Side-chain replacements in a minibinder for a bacterial transferase

The target is a hexapeptide repeat-containing transferase from Actinomycetota.

Target sequence: MFRTDPEHAPAPTQDRTVIHSRTPESRAAYAEIRRAWEILGRLNALPPGDFDAMRALLGELTGQELDPSVRVLPPFHTDGGRNLRFGRNVFVNHGCTAMDLGGIDIGDDVMIGPNVHLISSGHPLDPATRRSQITTAPVRVGRGVWIAAGAMVLQGVTIGDDAVVAAGAVVTKSVPPRTLVAGVPARAIRAL

Starting minibinder, the first template: MIDNPEDDTPEEAAELNAETAKWLIKKIKSPDATPRQRKNAAETLELVLGYYLEAMAAIARKQ

The predicted pose of the binder on its target:
Amino acid sequence: MFRTDPEHAPAPTQDRTVIHSRTPESRAAYAEIRRAWEILGRLNALPPGDFDAMRALLGELTGQELDPSVRVLPPFHTDGGRNLRFGRNVFVNHGCTAMDLGGIDIGDDVMIGPNVHLISSGHPLDPATRRSQITTAPVRVGRGVWIAAGAMVLQGVTIGDDAVVAAGAVVTKSVPPRTLVAGVPARAIRAL
Amino acid sequence: MIDNPEDDTPEEAAELNAETAKWLIKKIKSPDATPRQRKNAAETLELVLGYYLEAMAAIARKQ
Repeated sequence: MFRTDPEHAPAPTQDRTVIHSRTPESRAAYAEIRRAWEILGRLNALPPGDFDAMRALLGELTGQELDPSVRVLPPFHTDGGRNLRFGRNVFVNHGCTAMDLGGIDIGDDVMIGPNVHLISSGHPLDPATRRSQITTAPVRVGRGVWIAAGAMVLQGVTIGDDAVVAAGAVVTKSVPPRTLVAGVPARAIRAL
Repeated sequence: MIDNPEDDTPEEAAELNAETAKWLIKKIKSPDATPRQRKNAAETLELVLGYYLEAMAAIARKQ
């Protein structure tokens, strides 16, 4: 039985929004995804350690003027990229995916281990609508968070400031600040 | 992805991209849009107009 600190209650997990197939919204999203494929192809072909070029391409992808302290190791993958924002002093290890159609905000001083998945999109569970709808809900990663290797964070989740997501965890619900979570599905281990 | 735009005929592509362009213009004009939302919508509009023009060129080549 994992205990949570009552003083560090998590932010609410956000409800999903729906994008319907063959609408202007879905077509606009597809145009952005096609744009992102080209930019990510160039980003993922960069020589190791060319962080100036990495930040330039990531800036093109996100539309954000990135702080010079941001480092993202290829390969890196997104949906469209324009709904992904980076704070200062962020490090993202190789093999990460940021499915940002529903929004992904990464706070200052965040460290992300290799092969981490931040997923702000999905599909309805109902087979009748699964192929005609995309569900979205934002992922928010608080200041100073560490997400360890191979973890997965699902749509609508907020990870509170200074929390730690253990390696391989699948985070389905928002995490309180200064809390270690682990497992599948992730549960609180202890306060930090 | 829930759409497959590569399967559109040029006529379908032209129609859907024109509709999408109109929708984006509406978002750009919205008094509730933030500057970031307007900038993003304008950049997406540029992409969508490009696809529209490609479709129109394909239609013209058939004639």

All structures and binding effects here are computed rather than measured, and may be mistaken.

The first trial changes the binder's leucine 16 to aspartate and arginine 36 to glutamate, and is predicted to match the template in binding. In the first helix, Asp16 keeps leucine's contact with target Arg27 and adds a salt bridge. In the second helix, Glu36 turns a like-charge encounter with target Arg85 into a salt bridge, but loses the hydrogen bond to the backbone of target Arg82. Gains and losses may cancel, and the template stays.

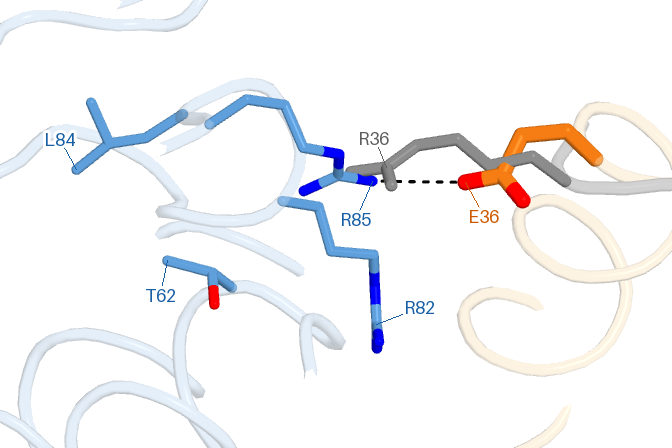
Arginine 36 to glutamate near target Arg82 and Arg85, with the old side chain gray, the new one orange and target residues blue. In every panel, a dashed line is a polar contact in that particular model; the text follows the consensus of the predictions, so the two can differ.

Swap lysine 39 to asparagine and leucine 47 to proline, and predicted binding ends up about the same. Neither residue at position 39 holds a steady target contact. Pro47 loses leucine's packing against target Ala31 and Arg35, and proline usually strains a helix, so the contacts do not explain this tolerance. Neither replacement is kept.

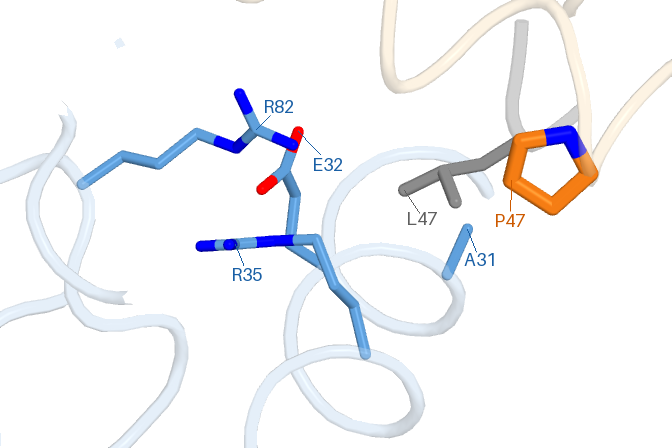
Leucine 47 to proline near target Ala31 and Arg35.

Consider arginine 36 to glutamine alone. Predicted affinity is essentially unchanged. Gln36 only grazes target Gly63, giving up both the backbone hydrogen bond to target Arg82 and the repulsive approach to Arg85. Positive, negative and neutral residues have now fared alike here, suggesting a permissive position. Arg36 stays.

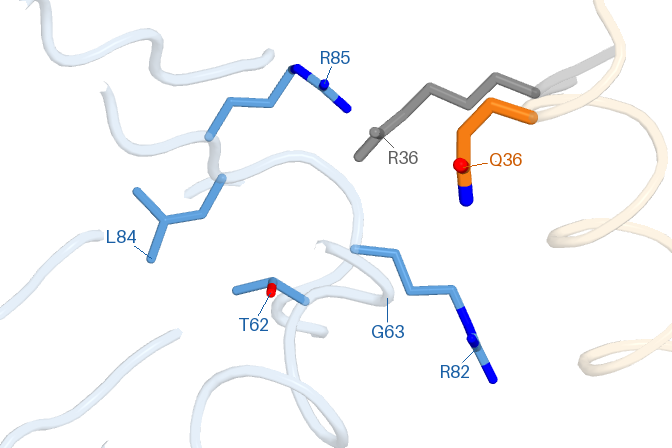
Arginine 36 to glutamine near target Gly63, Arg82 and Arg85.

Changing isoleucine 2 to glutamate and tryptophan 23 to asparagine is detrimental to predicted binding, and the binder finds no reliable placement. In the template, Ile2 rests against target Ser21, Ser132, Gln133 and Ile134, while Trp23 covers target Pro24, Glu25 and Ala28. Losing these hydrophobic surfaces probably costs packing, though either replacement could be responsible. Both are discarded.

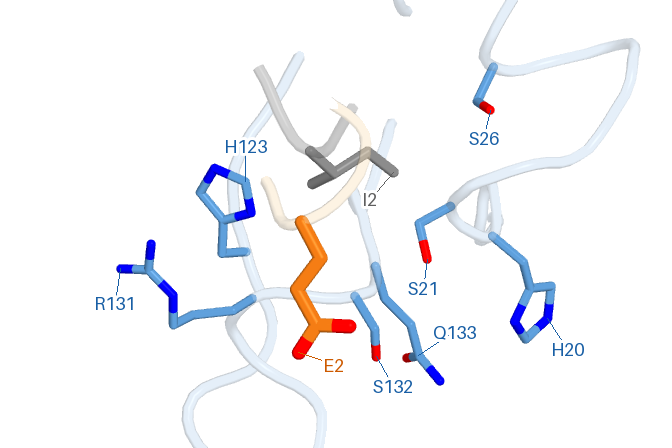
Isoleucine 2 to glutamate, overlaid on the template's pose, near target Ser21, Ser132 and Gln133.

The next binder carries threonine 20 to isoleucine and threonine 44 to isoleucine, and is predicted to underperform the template by far, with no dependable pose. The two threonines reach target Ala28 from different helices. Thr20 also touches target Pro24 and Arg27, and Thr44 hydrogen-bonds to target Glu32. Isoleucine is larger and has no hydroxyl, so crowding or the missing bond may be to blame. Both threonines stay.

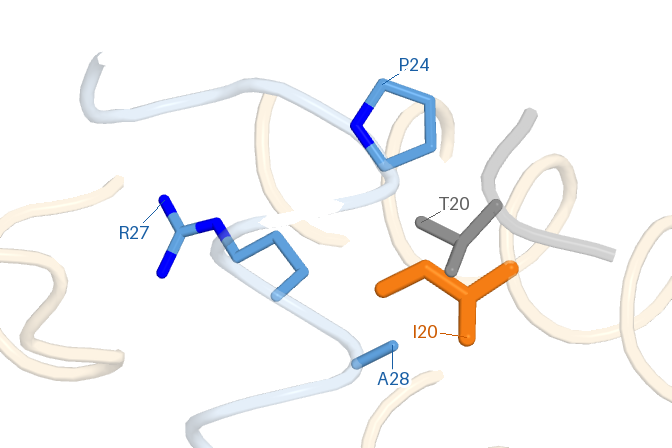
Threonine 20 to isoleucine near target Pro24, Arg27 and Ala28.

Swap aspartate 8 to glutamate and asparagine 40 to phenylalanine, and the model gives a stronger binder. Glu8, in the opening loop, preserves the salt bridges to target Arg22 and Arg27. Phe40 keeps the contact with target Arg82 and extends to Gly63, which as a glycine leaves room for a ring. Elsewhere, binder Asn17 gains a hydrogen bond to target Arg27, while binder Glu6 loses one to target Tyr30. The credit cannot be divided, and both replacements enter the template.

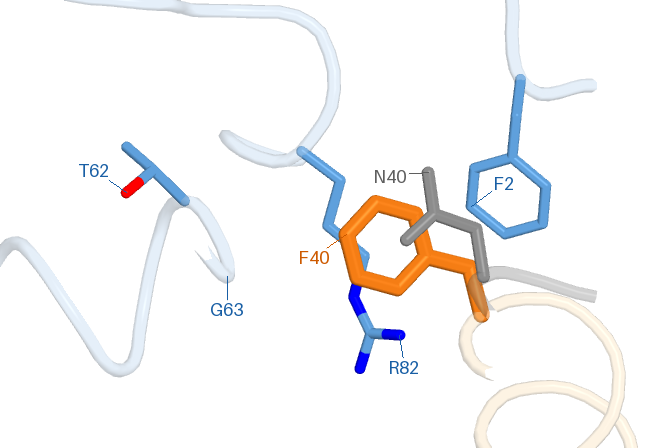
Asparagine 40 to phenylalanine near target Gly63 and Arg82.

Consider aspartate 3 to lysine with glutamate 8 to alanine. Predicted affinity falls sharply, and no convincing pose remains. The template's Asp3 hydrogen-bonds to target Ser26 and the backbone of Arg22, while its Glu8 pairs with target Arg22 and Arg27. Removing two acids and adding a positive charge probably suits this arginine-bearing patch poorly. The template is unchanged.

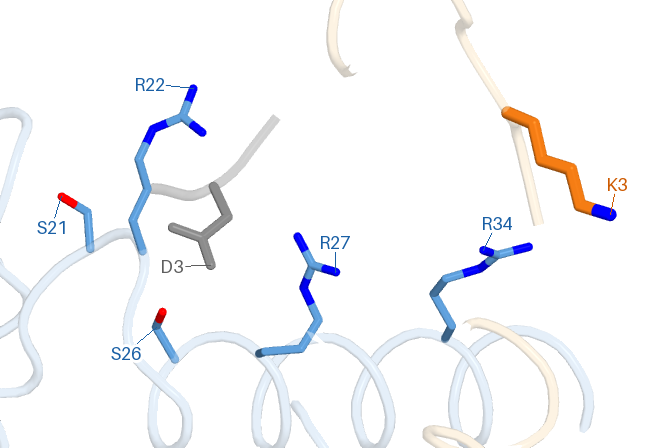
Aspartate 3 to lysine, overlaid on the template's pose, near target Arg22, Ser26 and Arg27.

Changing phenylalanine 40 to arginine and leucine 47 to arginine is beneficial for predicted binding. Arg40 forms a salt bridge with target Glu32 and a hydrogen bond with Asn83, although it lies against the like-charged Arg82. Arg47 retains leucine's packing on target Ala31 and Arg35 and adds a salt bridge to Glu38. Arginine's long hydrocarbon stem can stand in for leucine while its tip reaches an acid. Both replacements are carried forward.

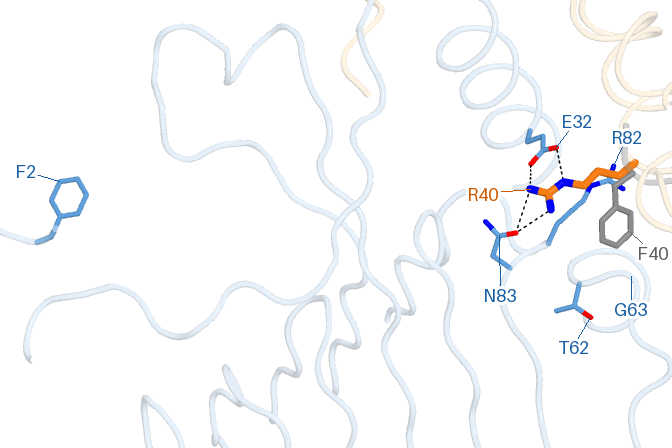
Phenylalanine 40 to arginine near target Glu32, Arg82 and Asn83.

With glutamate 12 to isoleucine and glutamate 19 to glutamine, the binder is predicted to underperform the template. Ile12 loses a marginal contact with target Arg22, and Gln19 brushes target Pro24 just as glutamate did. Such small direct changes explain little. However, binder Asn17 loses its hydrogen bond to target Arg27, and having fewer acids may weaken attraction to the nearby arginines. Both glutamates stay.

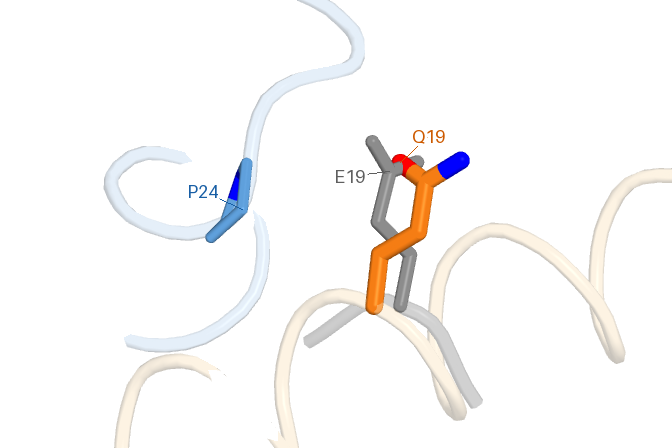
Glutamate 19 to glutamine near target Pro24.

Swap methionine 1 to phenylalanine, and predicted binding ends up stronger. Methionine touches target Tyr30, Ile33 and Trp37. Phenylalanine keeps the first two, leaves Trp37, and adds target Ser26, Ala29 and Ile134. The rigid ring probably fills this largely hydrophobic site better than a flexible chain does. This gain belongs to a single replacement, and Phe1 joins the template.

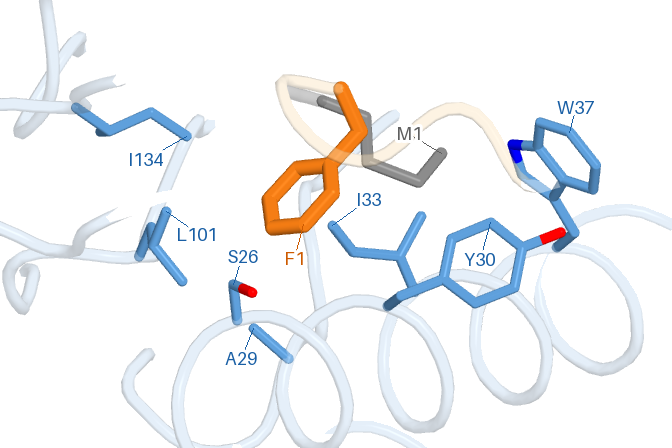
Methionine 1 to phenylalanine among target Ser26, Ala29, Tyr30, Ile33, Trp37 and Ile134.

Consider aspartate 7 to tryptophan with glutamate 43 to tryptophan. Computed affinity is greatly lowered. Position 7 merely trades a faint contact with target Arg22 for one with Arg131. Trp43 lies against target Arg82 but cannot form glutamate's salt bridge. That lost pairing is a plausible cause, though the bulk or lost charge at position 7 may also count. Neither is kept.

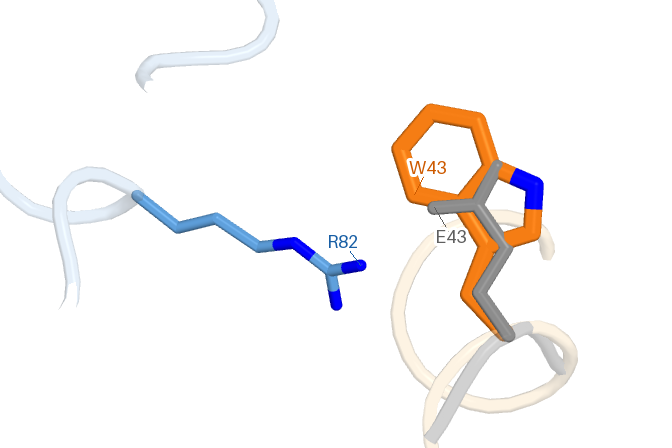
Glutamate 43 to tryptophan beside target Arg82.

Changing leucine 16 to lysine and arginine 40 to glutamine is detrimental in the prediction. In this template, Leu16 spreads across target Arg22, Thr23, Pro24 and Arg27, whereas Lys16 touches only Arg27, a like charge. Gln40 still contacts target Arg82 but loses the bonds to Glu32 and Asn83. Either loss could matter, and the template stands.

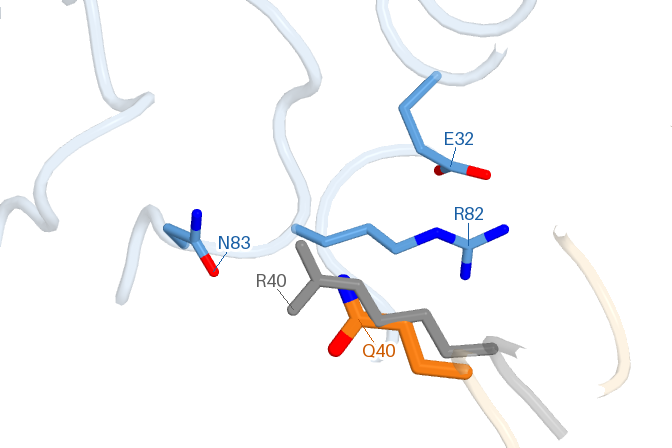
Arginine 40 to glutamine near target Glu32, Arg82 and Asn83.

Another binder carries glutamate 8 to tyrosine and threonine 20 to aspartate, and is predicted to fall far short of the template, without settling into a trustworthy pose. Tyrosine cannot reproduce the salt bridge from Glu8 to target Arg27. Aspartate brings a charge to where Thr20 fits against target Pro24, Arg27 and Ala28, and shedding water there may be costly. Both are dropped.

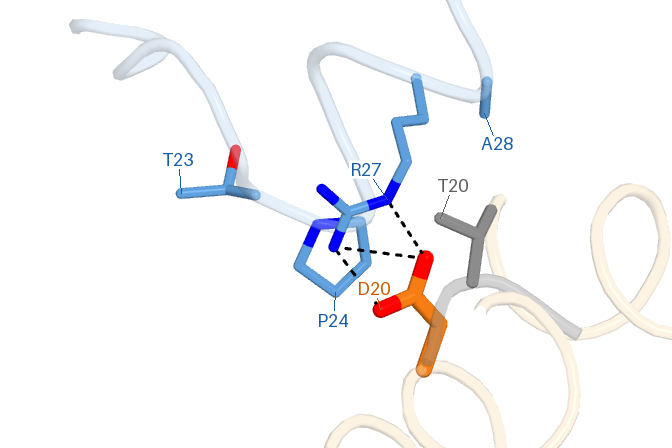
Threonine 20 to aspartate near target Pro24, Arg27 and Ala28.

Swap glutamate 43 to aspartate, and the binder is expected to bind much like the template. The shorter acid still forms the salt bridge to target Arg82. Together with the tryptophan trial, this suggests that charge matters more here than exact length. Glu43 is retained.

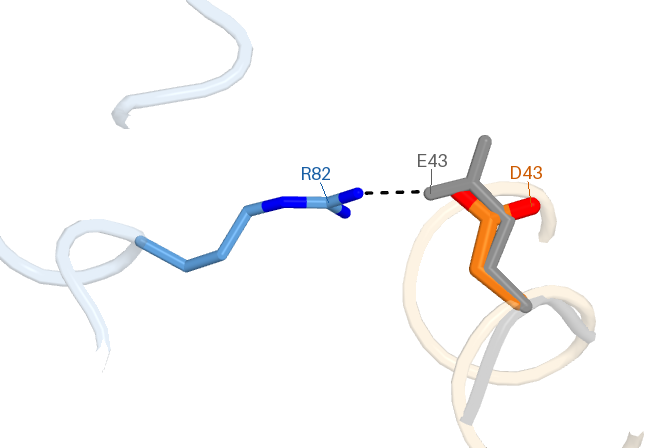
Glutamate 43 to aspartate beside target Arg82.

Consider threonine 20 to methionine with threonine 44 to phenylalanine. Predicted affinity is far lower, and the binder's placement becomes uncertain. Both side chains are larger than the threonines that meet target Ala28, and phenylalanine cannot hydrogen-bond to target Glu32. This echoes the isoleucine pair and suggests a close fit, although neither position has been changed alone. The threonines remain.

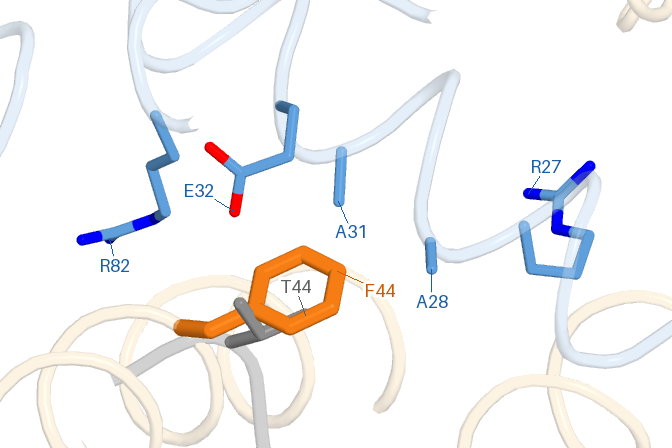
Threonine 44 to phenylalanine near target Ala28 and Glu32.

Changing proline 5 to valine is detrimental to modelled binding. Pro5 rests on target Tyr30, whereas Val5 makes no lasting contact, and binder Ile2 also slips off target His20. Proline packs well against aromatic rings and restricts the backbone, so it may help hold the opening loop in place. Pro5 stays.

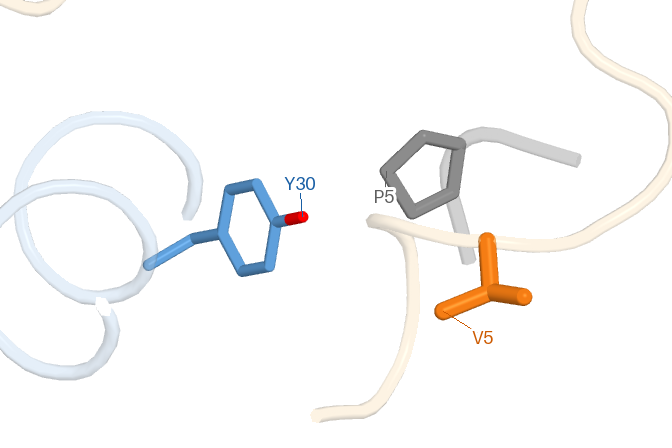
Proline 5 to valine beside target Tyr30.

Carrying arginine 40 to phenylalanine, the binder is predicted to match the template. The bonds to target Glu32 and Asn83 disappear, but Phe40 packs against the target's Phe2, Gly63 and Arg82 and makes a backbone hydrogen bond to Arg82. The two residues seem to be comparable solutions, which points to Arg47 as the likelier source of the earlier gain from two arginines. Arg40 stays.

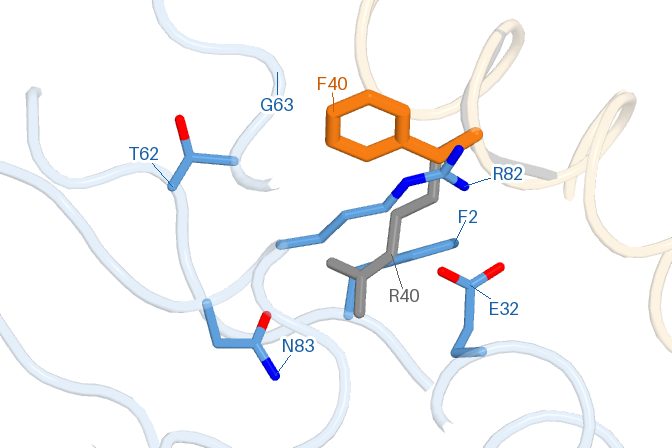
Arginine 40 to phenylalanine near target Phe2, Glu32, Gly63, Arg82 and Asn83.

The best design overall is the template formed when Phe1 was added. It differs from the start by methionine 1 to phenylalanine, aspartate 8 to glutamate, asparagine 40 to arginine and leucine 47 to arginine. It is predicted to bind far better than the start, with a confidently modelled interface.

Final sequence: FIDNPEDETPEEAAELNAETAKWLIKKIKSPDATPRQRKRAAETLERVLGYYLEAMAAIARKQ

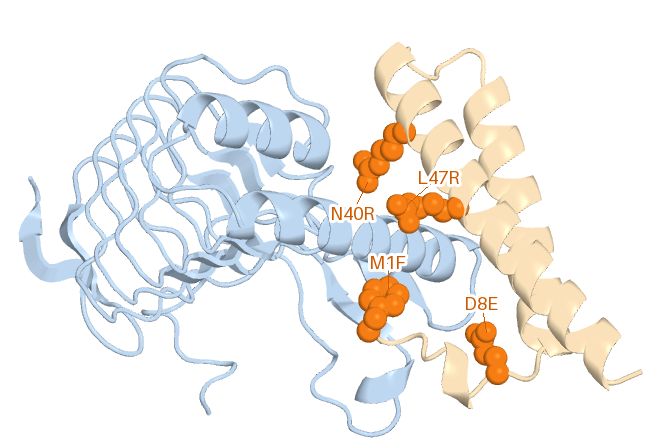
The whole final complex, with the target pale blue, the binder pale orange and side chains that differ from the start as orange spheres.

Against this target, the predictions favor an opening loop that combines hydrophobic packing with negative charge. Binder Phe1 fits against target Tyr30, Ile33 and Ile134, Ile2 lies by target Ser132 to Ile134, and Pro5 rests on target Tyr30. Acids at binder positions 3 and 8 suit the patch around target Arg22 and Arg27.

On the helices, the predictions favor Leu16 and Trp23 around target Pro24, and small threonines at positions 20 and 44 against target Ala28. They also favor arginine or phenylalanine at 40, either acid at 43 for target Arg82, and arginine at 47 to reach target Glu38. Position 36 appears flexible in its demands. The changes to avoid, judged mostly from paired replacements, are adding bulk or charge beside target Ala28, removing acids near the target's arginines, making Ile2 and Trp23 polar, and giving up Pro5.